The target is a thioredoxin domain-containing protein from unclassified Betaproteobacteria.

Target sequence: MASASPLVTEGLVAFVKRACPTCTLIEKQMQAVARRVPQFRVVSQDDPRFPAAIDGVVDDRELDHSWRNAIEFTPTLIRFEAGREVERVVGWDRDAWRRLTGIAELGEGLRPLQPG

Starting nanobody, numbered sequentially along the chain: QVQLVESGGGSAQPGGSLRLSCAVSGSLFGIVYVGWFRQAPGKQRELVARIRAGDDETNYADSVKGRFTISRDNGWNTVYLQSNSLKPEDSAVYYCNVEKLVGSATLIRMYWGQGTQVTVSS

Here is the predicted structure of the unmutated complex.
Amino acid sequence: MASASPLVTEGLVAFVKRACPTCTLIEKQMQAVARRVPQFRVVSQDDPRFPAAIDGVVDDRELDHSWRNAIEFTPTLIRFEAGREVERVVGWDRDAWRRLTGIAELGEGLRPLQPG
Amino acid sequence: QVQLVESGGGSAQPGGSLRLSCAVSGSLFGIVYVGWFRQAPGKQRELVARIRAGDDETNYADSVKGRFTISRDNGWNTVYLQSNSLKPEDSAVYYCNVEKLVGSATLIRMYWGQGTQVTVSS
């Protein structure tokens, strides 16, 4: 899909892969973020149907968006402000995801860290 | 760490062939995908061909089906792209890609080669 960039001027973008164990671990958490955070987009590197039940998942099987954002690992969560990246988190870090999404109970019951 | 070195690029006439090779070294445990991507000046990077590790399922861009063949050796030390019936539209920098499990097998990391130029004259 040519140039249907997931870029937001404000908000969050998650880069994920169905083949990635940490990405599957947090699939339900990403679904919760998508329901509650209006400026949240997901870019899927290998299966555009993953994560399930999230509208507008960007098909990045060409890895162009991932390359343009220098993605080295999945999952990677990036915050954008004024169209610019201001922070990124690699892997699952429950406290960082809670802080970035504003969802204090996100990941309740999950391990607090699954770093890369 | 994984290191990728492409070779076999160069110039070809329309209808010609080139065989691209990607030497893969370092830690090869946990490979999930290997593949070839390409990017022409001013264009998006695009998938050319990919092998999924578990079952060797291959996937090709429509533009190369029937002309290009991806393969690998048994040890994943070399990934090949046999590029036949070349067209001017195939001119691009070709990149080898490996994606593997890291971080106690919980994350996927992407590795890229530096690329090899293929130029098909008109």
């Amino acid at each position: 899909m040519a140039s249907a960039s997931p870029l937001v001027t404000e908000g969050l973008v998650a880069f994920v892969k169905r083949a990635c164990p940490t990405c599957t671990l947090i699939e339900k958490q990403m679904q919760a973020v998508a329901r509650r955070v209006p400026q949240f987009r997901v870019v899927s590197q290998d299966d555009p149907r993953f994560p399930a039940a999230i509208d507008g998942v960007v098909d990045d099987r060409e890895l162009d968006h991932s390359w343009r954002n220098a993605i080295e690992f999945t999952p990677t969560l990036i915050r954008f402000e004024a169209g610019r990246e201001v922070e990124r988190v690699v892997g699952w870090d429950r406290d960082a995801w809670r802080r970035l999404t504003g969802i204090a109970e996100l990941g309740e019951g999950l391990r607090p860290l699954q770093p890369g | 760490q994984v290191q990728l070195v492409e070779s076999g690029g160069g110039s070809a006439q329309p209808g010609g062939s080139l065989r691209l090779s990607c030497a893969v070294s370092g830690s090869l445990f946990g490979i999930v995908y290997v593949g070839w991507f390409r990017q022409a000046p001013g264009k998006q990077r695009e998938l050319v061909a990919r092998i999924r590790a578990g079952d060797d399922e291959t996937n090709y861009a429509d533009s190369v089906k029937g002309r290009f063949t991806i393969s690998r050796d048994n040890g994943w030390n070399t990934v090949y792209l046999q590029s036949n019936s070349l067209k001017p539209e195939d001119s691009a920098v070709y990149y080898c890609n490996v994606e593997k499990l890291v971080g106690s097998a919980t994350l996927i990391r992407m590795y890229w080669g530096q690329g090899t130029q293929v130029t098909v004259s008109s």

Every structure and binding effect described here is computed, not measured.

## Variant 1: Y33H

In the binder's CDR1 loop, Y33 rests against target D46 and hydrogen-bonds to it. Can histidine, a smaller polar ring, do the same job?

Result: The variant is predicted to bind much more weakly than its parent, the starting design, and is dropped. It has no reliable bound structure; perhaps histidine is too short to reach D46.

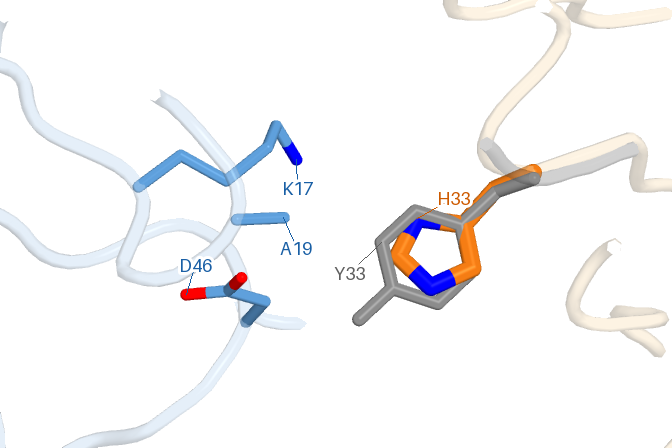
Y33H, with the old side chain in gray, the new one in orange and target K17, A19 and D46 in blue. Each close-up shows one of several predicted models, with close polar atoms joined by dashes; a bond that most other predictions lack is treated as absent in the text.

## Variant 2: L107I

L107, in the binder's CDR3 loop, lies against target T22, P115 and G116. What happens when isoleucine moves the side chain's branch closer to the backbone?

Result: Predicted binding is far weaker, so the parent stays. The binder's placement becomes uncertain, and no contact explains why so small a swap costs so much in this parent.

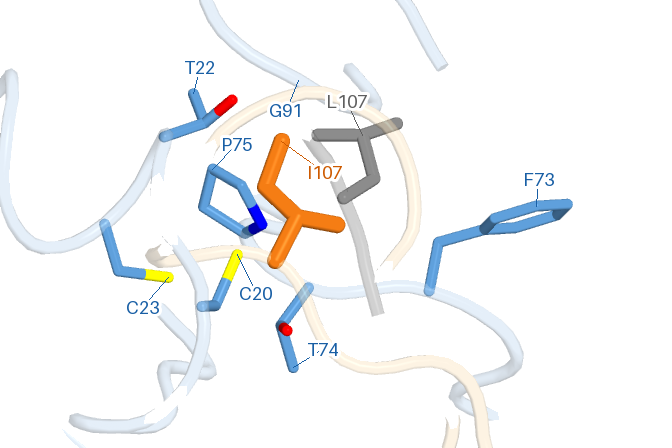
L107I overlaid on the parent's pose, near target T22, F73 and P75.

## Variant 3: R109S

The binder's R109, also in CDR3, leans on the ring of target F73. Is a small serine enough here?

Result: This variant is expected to bind much more weakly, and R109 stays. No dependable complex emerges, possibly because serine lacks the long side chain that arginine lays against the ring.

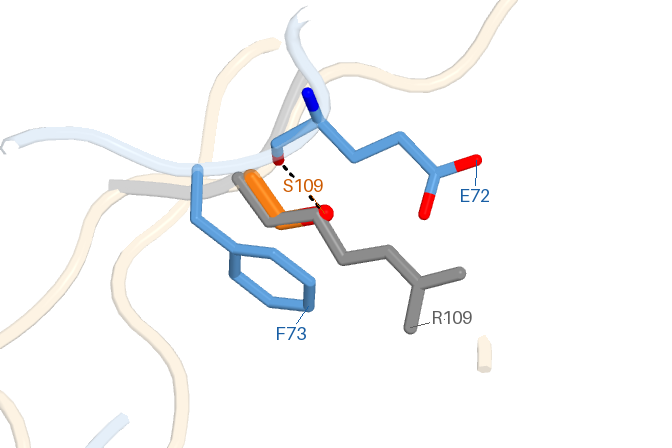
R109S beside target E72 and F73.

## Variant 4: I108V

In CDR3, I108 touches target K17, A19 and C20, while its backbone hydrogen-bonds to that of target T74. What does trimming one carbon do?

Result: The variant is predicted to bind more tightly and becomes the parent. Valine keeps all but the A19 contact. Binder V32 now touches A19, binder Q39 meets target W67, and binder R109 forms a salt bridge with target E72. Meanwhile, binder R45, M110 and W112 lose packing against target D64, I71 and W67, respectively. The smaller side chain may let the whole interface settle differently.

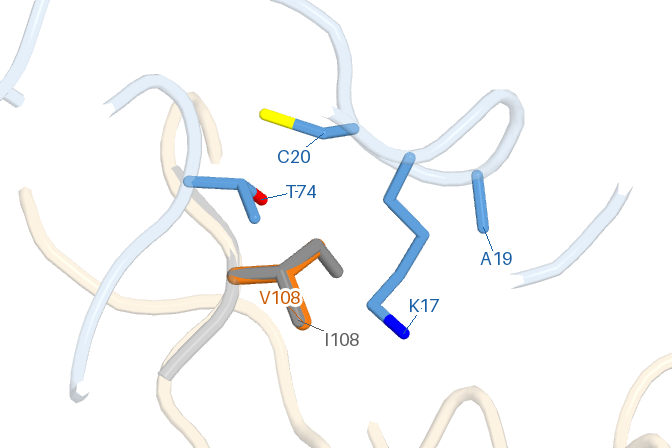
I108V among target K17, A19, C20 and T74.

## Variant 5: R109N

The binder's R109 now pairs with target E72 as well as touching F73. Can asparagine, polar but neutral, stand in?

Result: Modelled binding weakens sharply, with no trustworthy placement, and the swap is discarded. Like serine, asparagine lacks both length and positive charge, and either could matter.

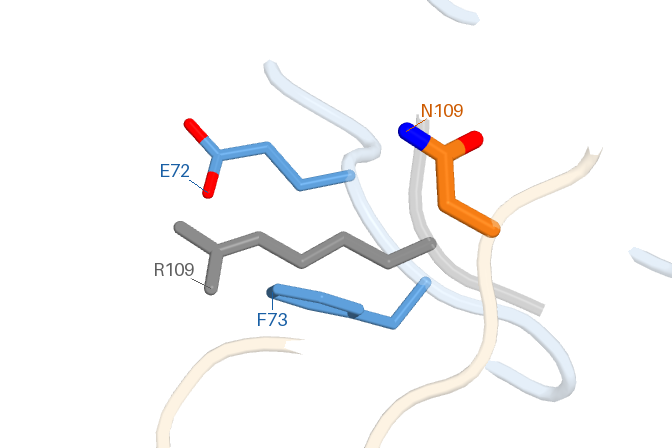
R109N beside target E72 and F73.

## Variant 6: E99V

E99 in CDR3 forms a salt bridge with target K17. How does a nonpolar valine fare in its place?

Result: The prediction is for much weaker binding, so E99 remains. The complex is uncertain, but depriving the lysine of its charged partner is a likely cause.

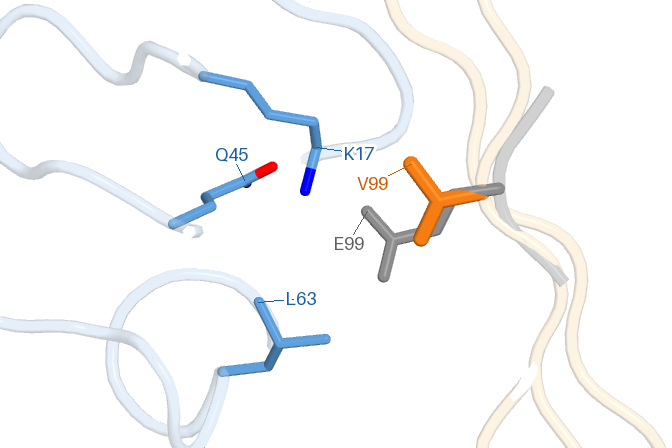
E99V overlaid on the parent's pose, near target K17, Q45 and L63.

## Variant 7: V108Q

The binder's V108 sits against target K17 and C20 and bonds to the backbone of T74. Would a longer, polar glutamine suit this spot?

Result: With glutamine, the design is predicted to bind far more weakly, and valine stays. The binder cannot be placed reliably. The amide may crowd the site or be buried without hydrogen-bond partners.

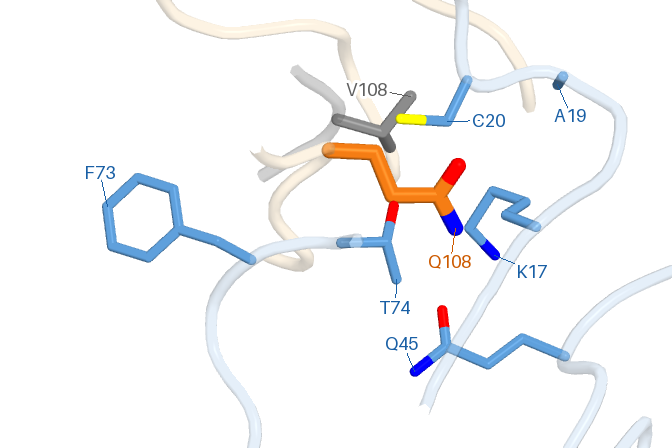
V108Q overlaid on the parent's pose, among target K17, A19, C20 and T74.

## Variant 8: M110Y

M110 in CDR3 touches target L63 and shares a backbone hydrogen bond with target E72. What if it becomes an aromatic tyrosine?

Result: Computed binding falls steeply, and the parent stands. There is no convincing bound arrangement, perhaps because a rigid ring cannot fit where flexible methionine does.

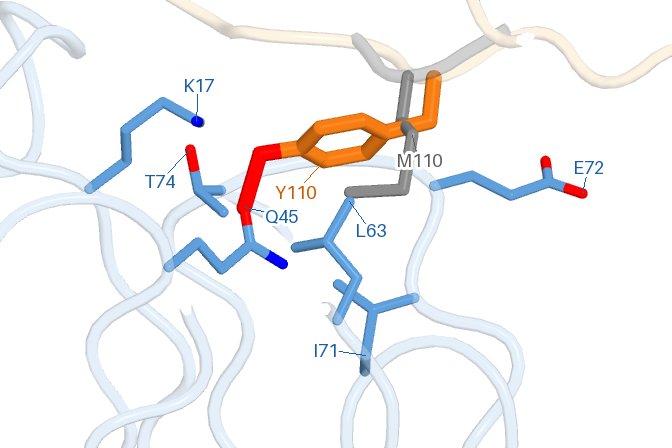
M110Y near target Q45, L63, I71 and E72.

## Variant 9: M110R

Arginine is flexible like methionine, but charged. Can it take over from binder M110 against target L63?

Result: It too is predicted to bind much more weakly and is set aside. Its position on the target is unclear, though burying a charge beside leucine would probably be costly.

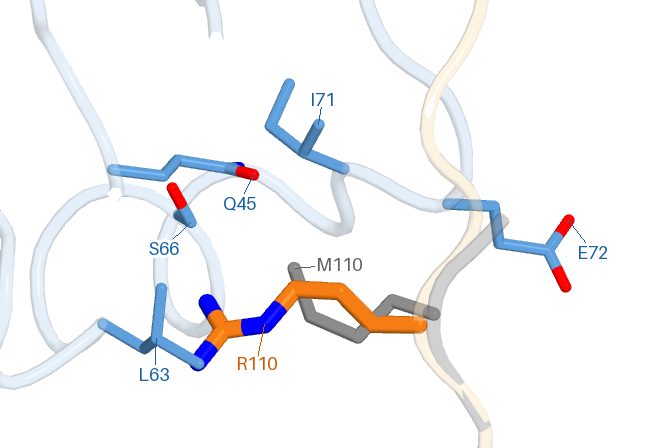
M110R overlaid on the parent's pose, near target L63, I71 and E72.

## Variant 10: L107E

The binder's L107 still contacts target T22, P115 and G116. How does this patch respond to a negatively charged glutamate?

Result: Far weaker binding is predicted, with no reliable complex, and the swap is dropped. These uncharged neighbours probably offer a carboxylate little in return for the water it must shed.

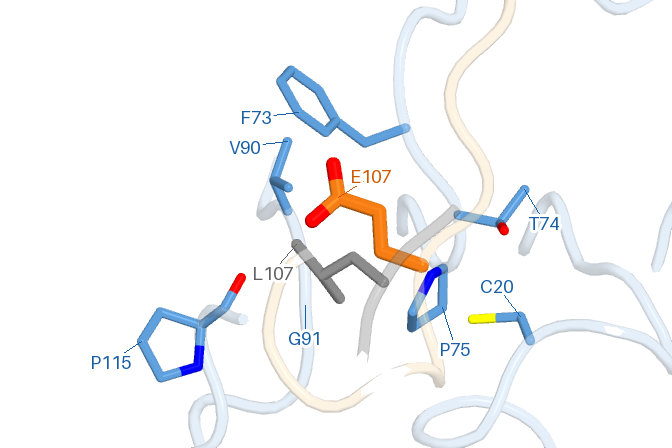
L107E overlaid on the parent's pose, near target F73, P75, V90 and P115.

## Variant 11: R50D

R50, in the binder's CDR2 loop, only grazes target Q45, D46 and R61. What follows from reversing its charge?

Result: The variant is expected to bind much more weakly, so R50 stays. Aspartate makes no lasting target contact, and binder Y33 loses its hydrogen bond to target D46. A new negative charge near D46 may unsettle that pairing.

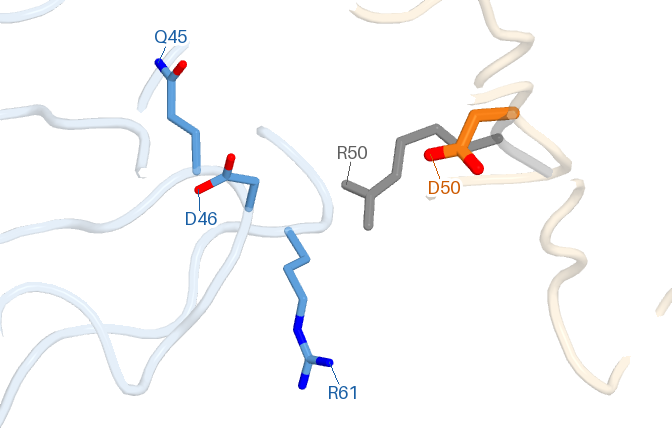
R50D with target Q45, D46 and R61.

## Variant 12: L101S

L101 in CDR3 rests on target P21. What is the effect of a small, polar serine here?

Result: Predicted affinity drops a long way, and leucine is retained. Serine has no consistent contact with the target, and binder L107 loses touch with target T22. Leucine's nonpolar contact with proline may help position the rest of the loop.

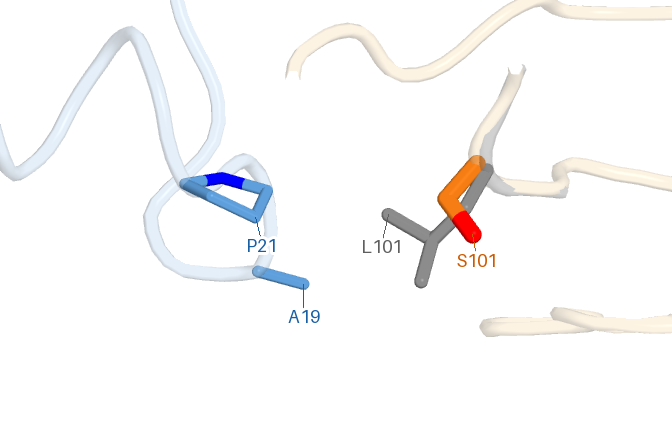
L101S near target A19 and P21.

## Variant 13: Y33R

In this parent, binder Y33 touches target K17 and D46 and hydrogen-bonds to the latter. How does arginine fare between a base and an acid?

Result: Predicted binding is about unchanged, and the parent stays. Arginine touches D46 and hydrogen-bonds to the backbone of target Q45, but brings its positive charge close to K17. Binder W112 regains target W67, while binder V32, Q39 and Q44 lose packing contacts. The gains and costs appear to cancel.

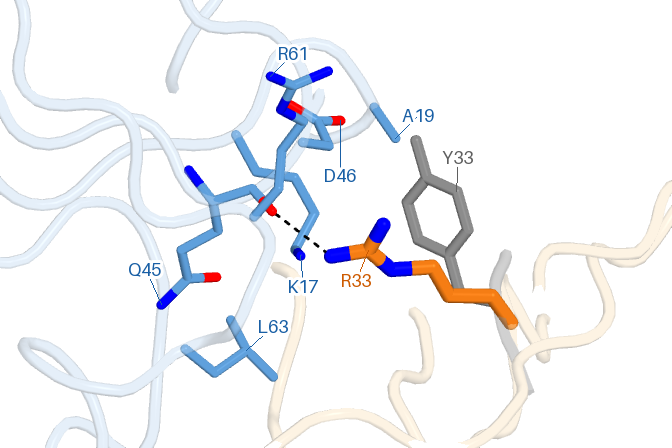
Y33R among target K17, Q45 and D46.

## Variant 14: V108G

Binder V108, against target K17 and C20, came from shortening isoleucine. What happens if the side chain goes altogether?

Result: Glycine is predicted to bind much more weakly and is not kept. The backbone bond to target T74 survives, but the K17 and C20 contacts vanish, and binder L107 trades target T22 for F73 and V90. Glycine probably leaves a gap and loosens the loop.

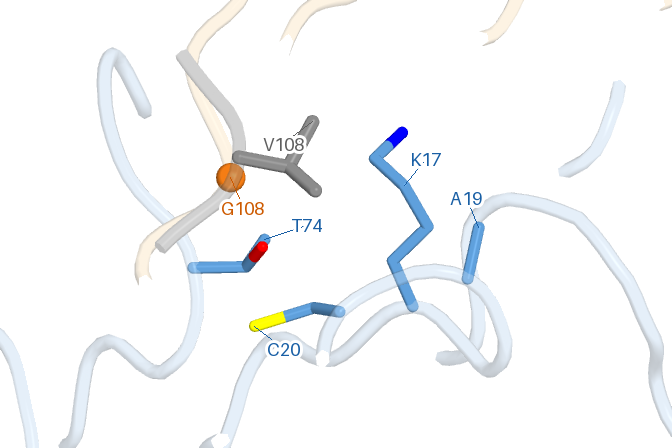
V108G among target K17, A19, C20 and T74.

## Variant 15: S104H

S104 in CDR3 makes only glancing contact with target G116. Does a larger histidine change anything?

Result: The design is predicted to bind more tightly, so S104H joins I108V in the parent. Histidine makes no persistent target contact, leaving the gain unexplained.

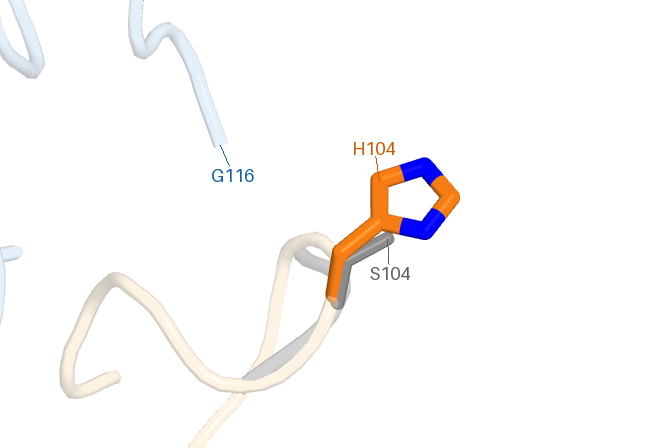
S104H near target G116.

## Variant 16: T106V

T106 in CDR3 hydrogen-bonds through its backbone to target T22 and touches target Q114. What does valine, with a methyl in place of the hydroxyl, do here?

Result: Modelled binding is much weaker, and threonine stays. Valine keeps the same contacts. Elsewhere, binder R45 loses its backbone hydrogen bond to target D64, while binder R50 gains a bond to the backbone of target R61. The binder may shift, but the local contacts do not explain the loss.

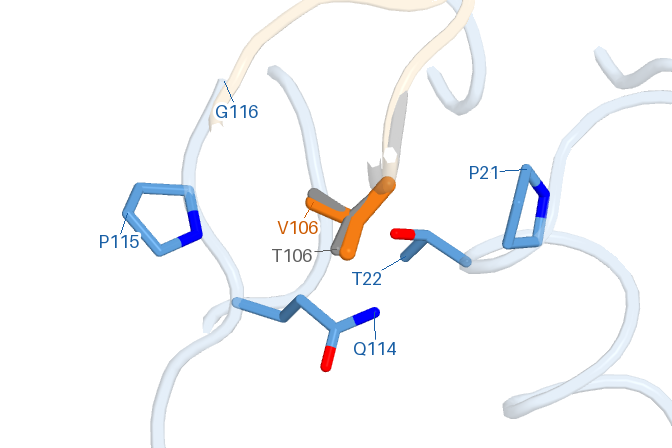
T106V near target P21, T22 and Q114.

## Variant 17: M110Y

Binder M110 still touches target L63 and bonds to the backbone of E72. Does tyrosine behave differently now that the parent carries S104H?

Result: Once again it is predicted to bind far more weakly, without a dependable complex, and methionine stays. The repeat suggests that the ring fits this site poorly.

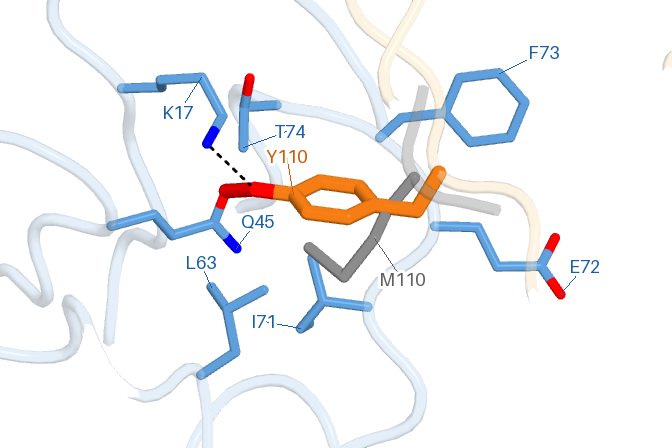
M110Y near target L63, I71, E72 and F73.

## Variant 18: L107I

Binder L107 now lies against target T22 and P115. How does isoleucine fare in a parent carrying I108V and S104H?

Result: This time the variant is predicted to bind more tightly, and the swap is kept. Isoleucine holds on to T22 and P115 and adds target F73. The earlier swaps may have positioned the loop to suit its shape, though no variant shows which of them matters.

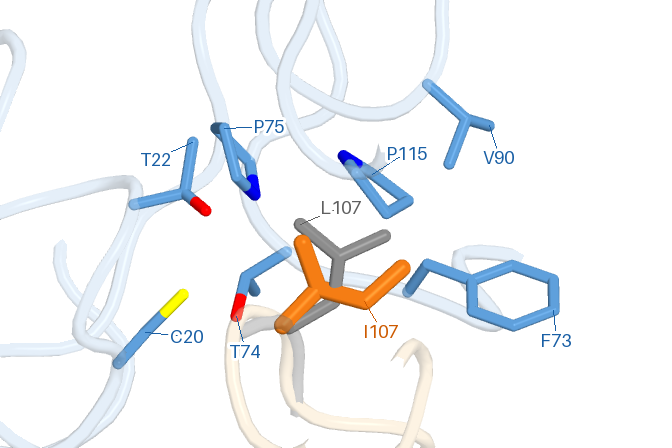
L107I among target T22, F73 and P115.

## What the target asks of a binder

The best design carries S104H, L107I and I108V, and is predicted to bind much more tightly than the starting nanobody.

Final sequence: QVQLVESGGGSAQPGGSLRLSCAVSGSLFGIVYVGWFRQAPGKQRELVARIRAGDDETNYADSVKGRFTISRDNGWNTVYLQSNSLKPEDSAVYYCNVEKLVGHATIVRMYWGQGTQVTVSS

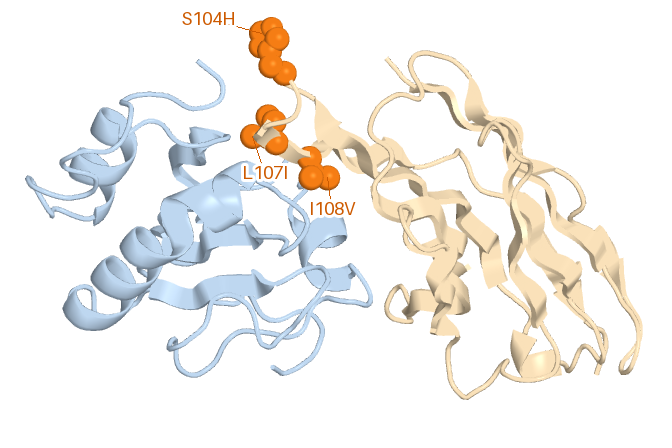
The whole final complex, with the target in pale blue, the binder in pale orange and the side chains from S104H, L107I and I108V as orange spheres.

The predictions favor a CDR3 whose backbone hydrogen-bonds to the target's, with binder T106, V108 and M110 meeting target T22, T74 and E72, respectively. Along this loop they favor closely fitted nonpolar side chains: leucine at 101 against target P21, isoleucine at 107 against F73 and P115, valine at 108 against K17 and C20, and methionine at 110 against L63. Isoleucine is preferred at 107 only in the altered loop, so a rejected swap can merit another try once its neighbours change.

Among polar contacts, the predictions favor binder E99 opposite target K17, binder R109 against target E72 and F73, and a long hydrogen-bonding residue, tyrosine or arginine, at 33 near target D46. They also favor binder R50 and H104, despite little direct contact. The binder's framework residues F37, Q39, Q44, R45, L47 and W112 cover target E62, L63, D64 and W67, but no swap tests them.

The swaps to avoid, as modelled, are those that remove the salt bridges, shrink binder position 33 or 101, or put an acid at 50 or 107. The same goes for valine at 106, glycine or glutamine at 108, and tyrosine or arginine at 110.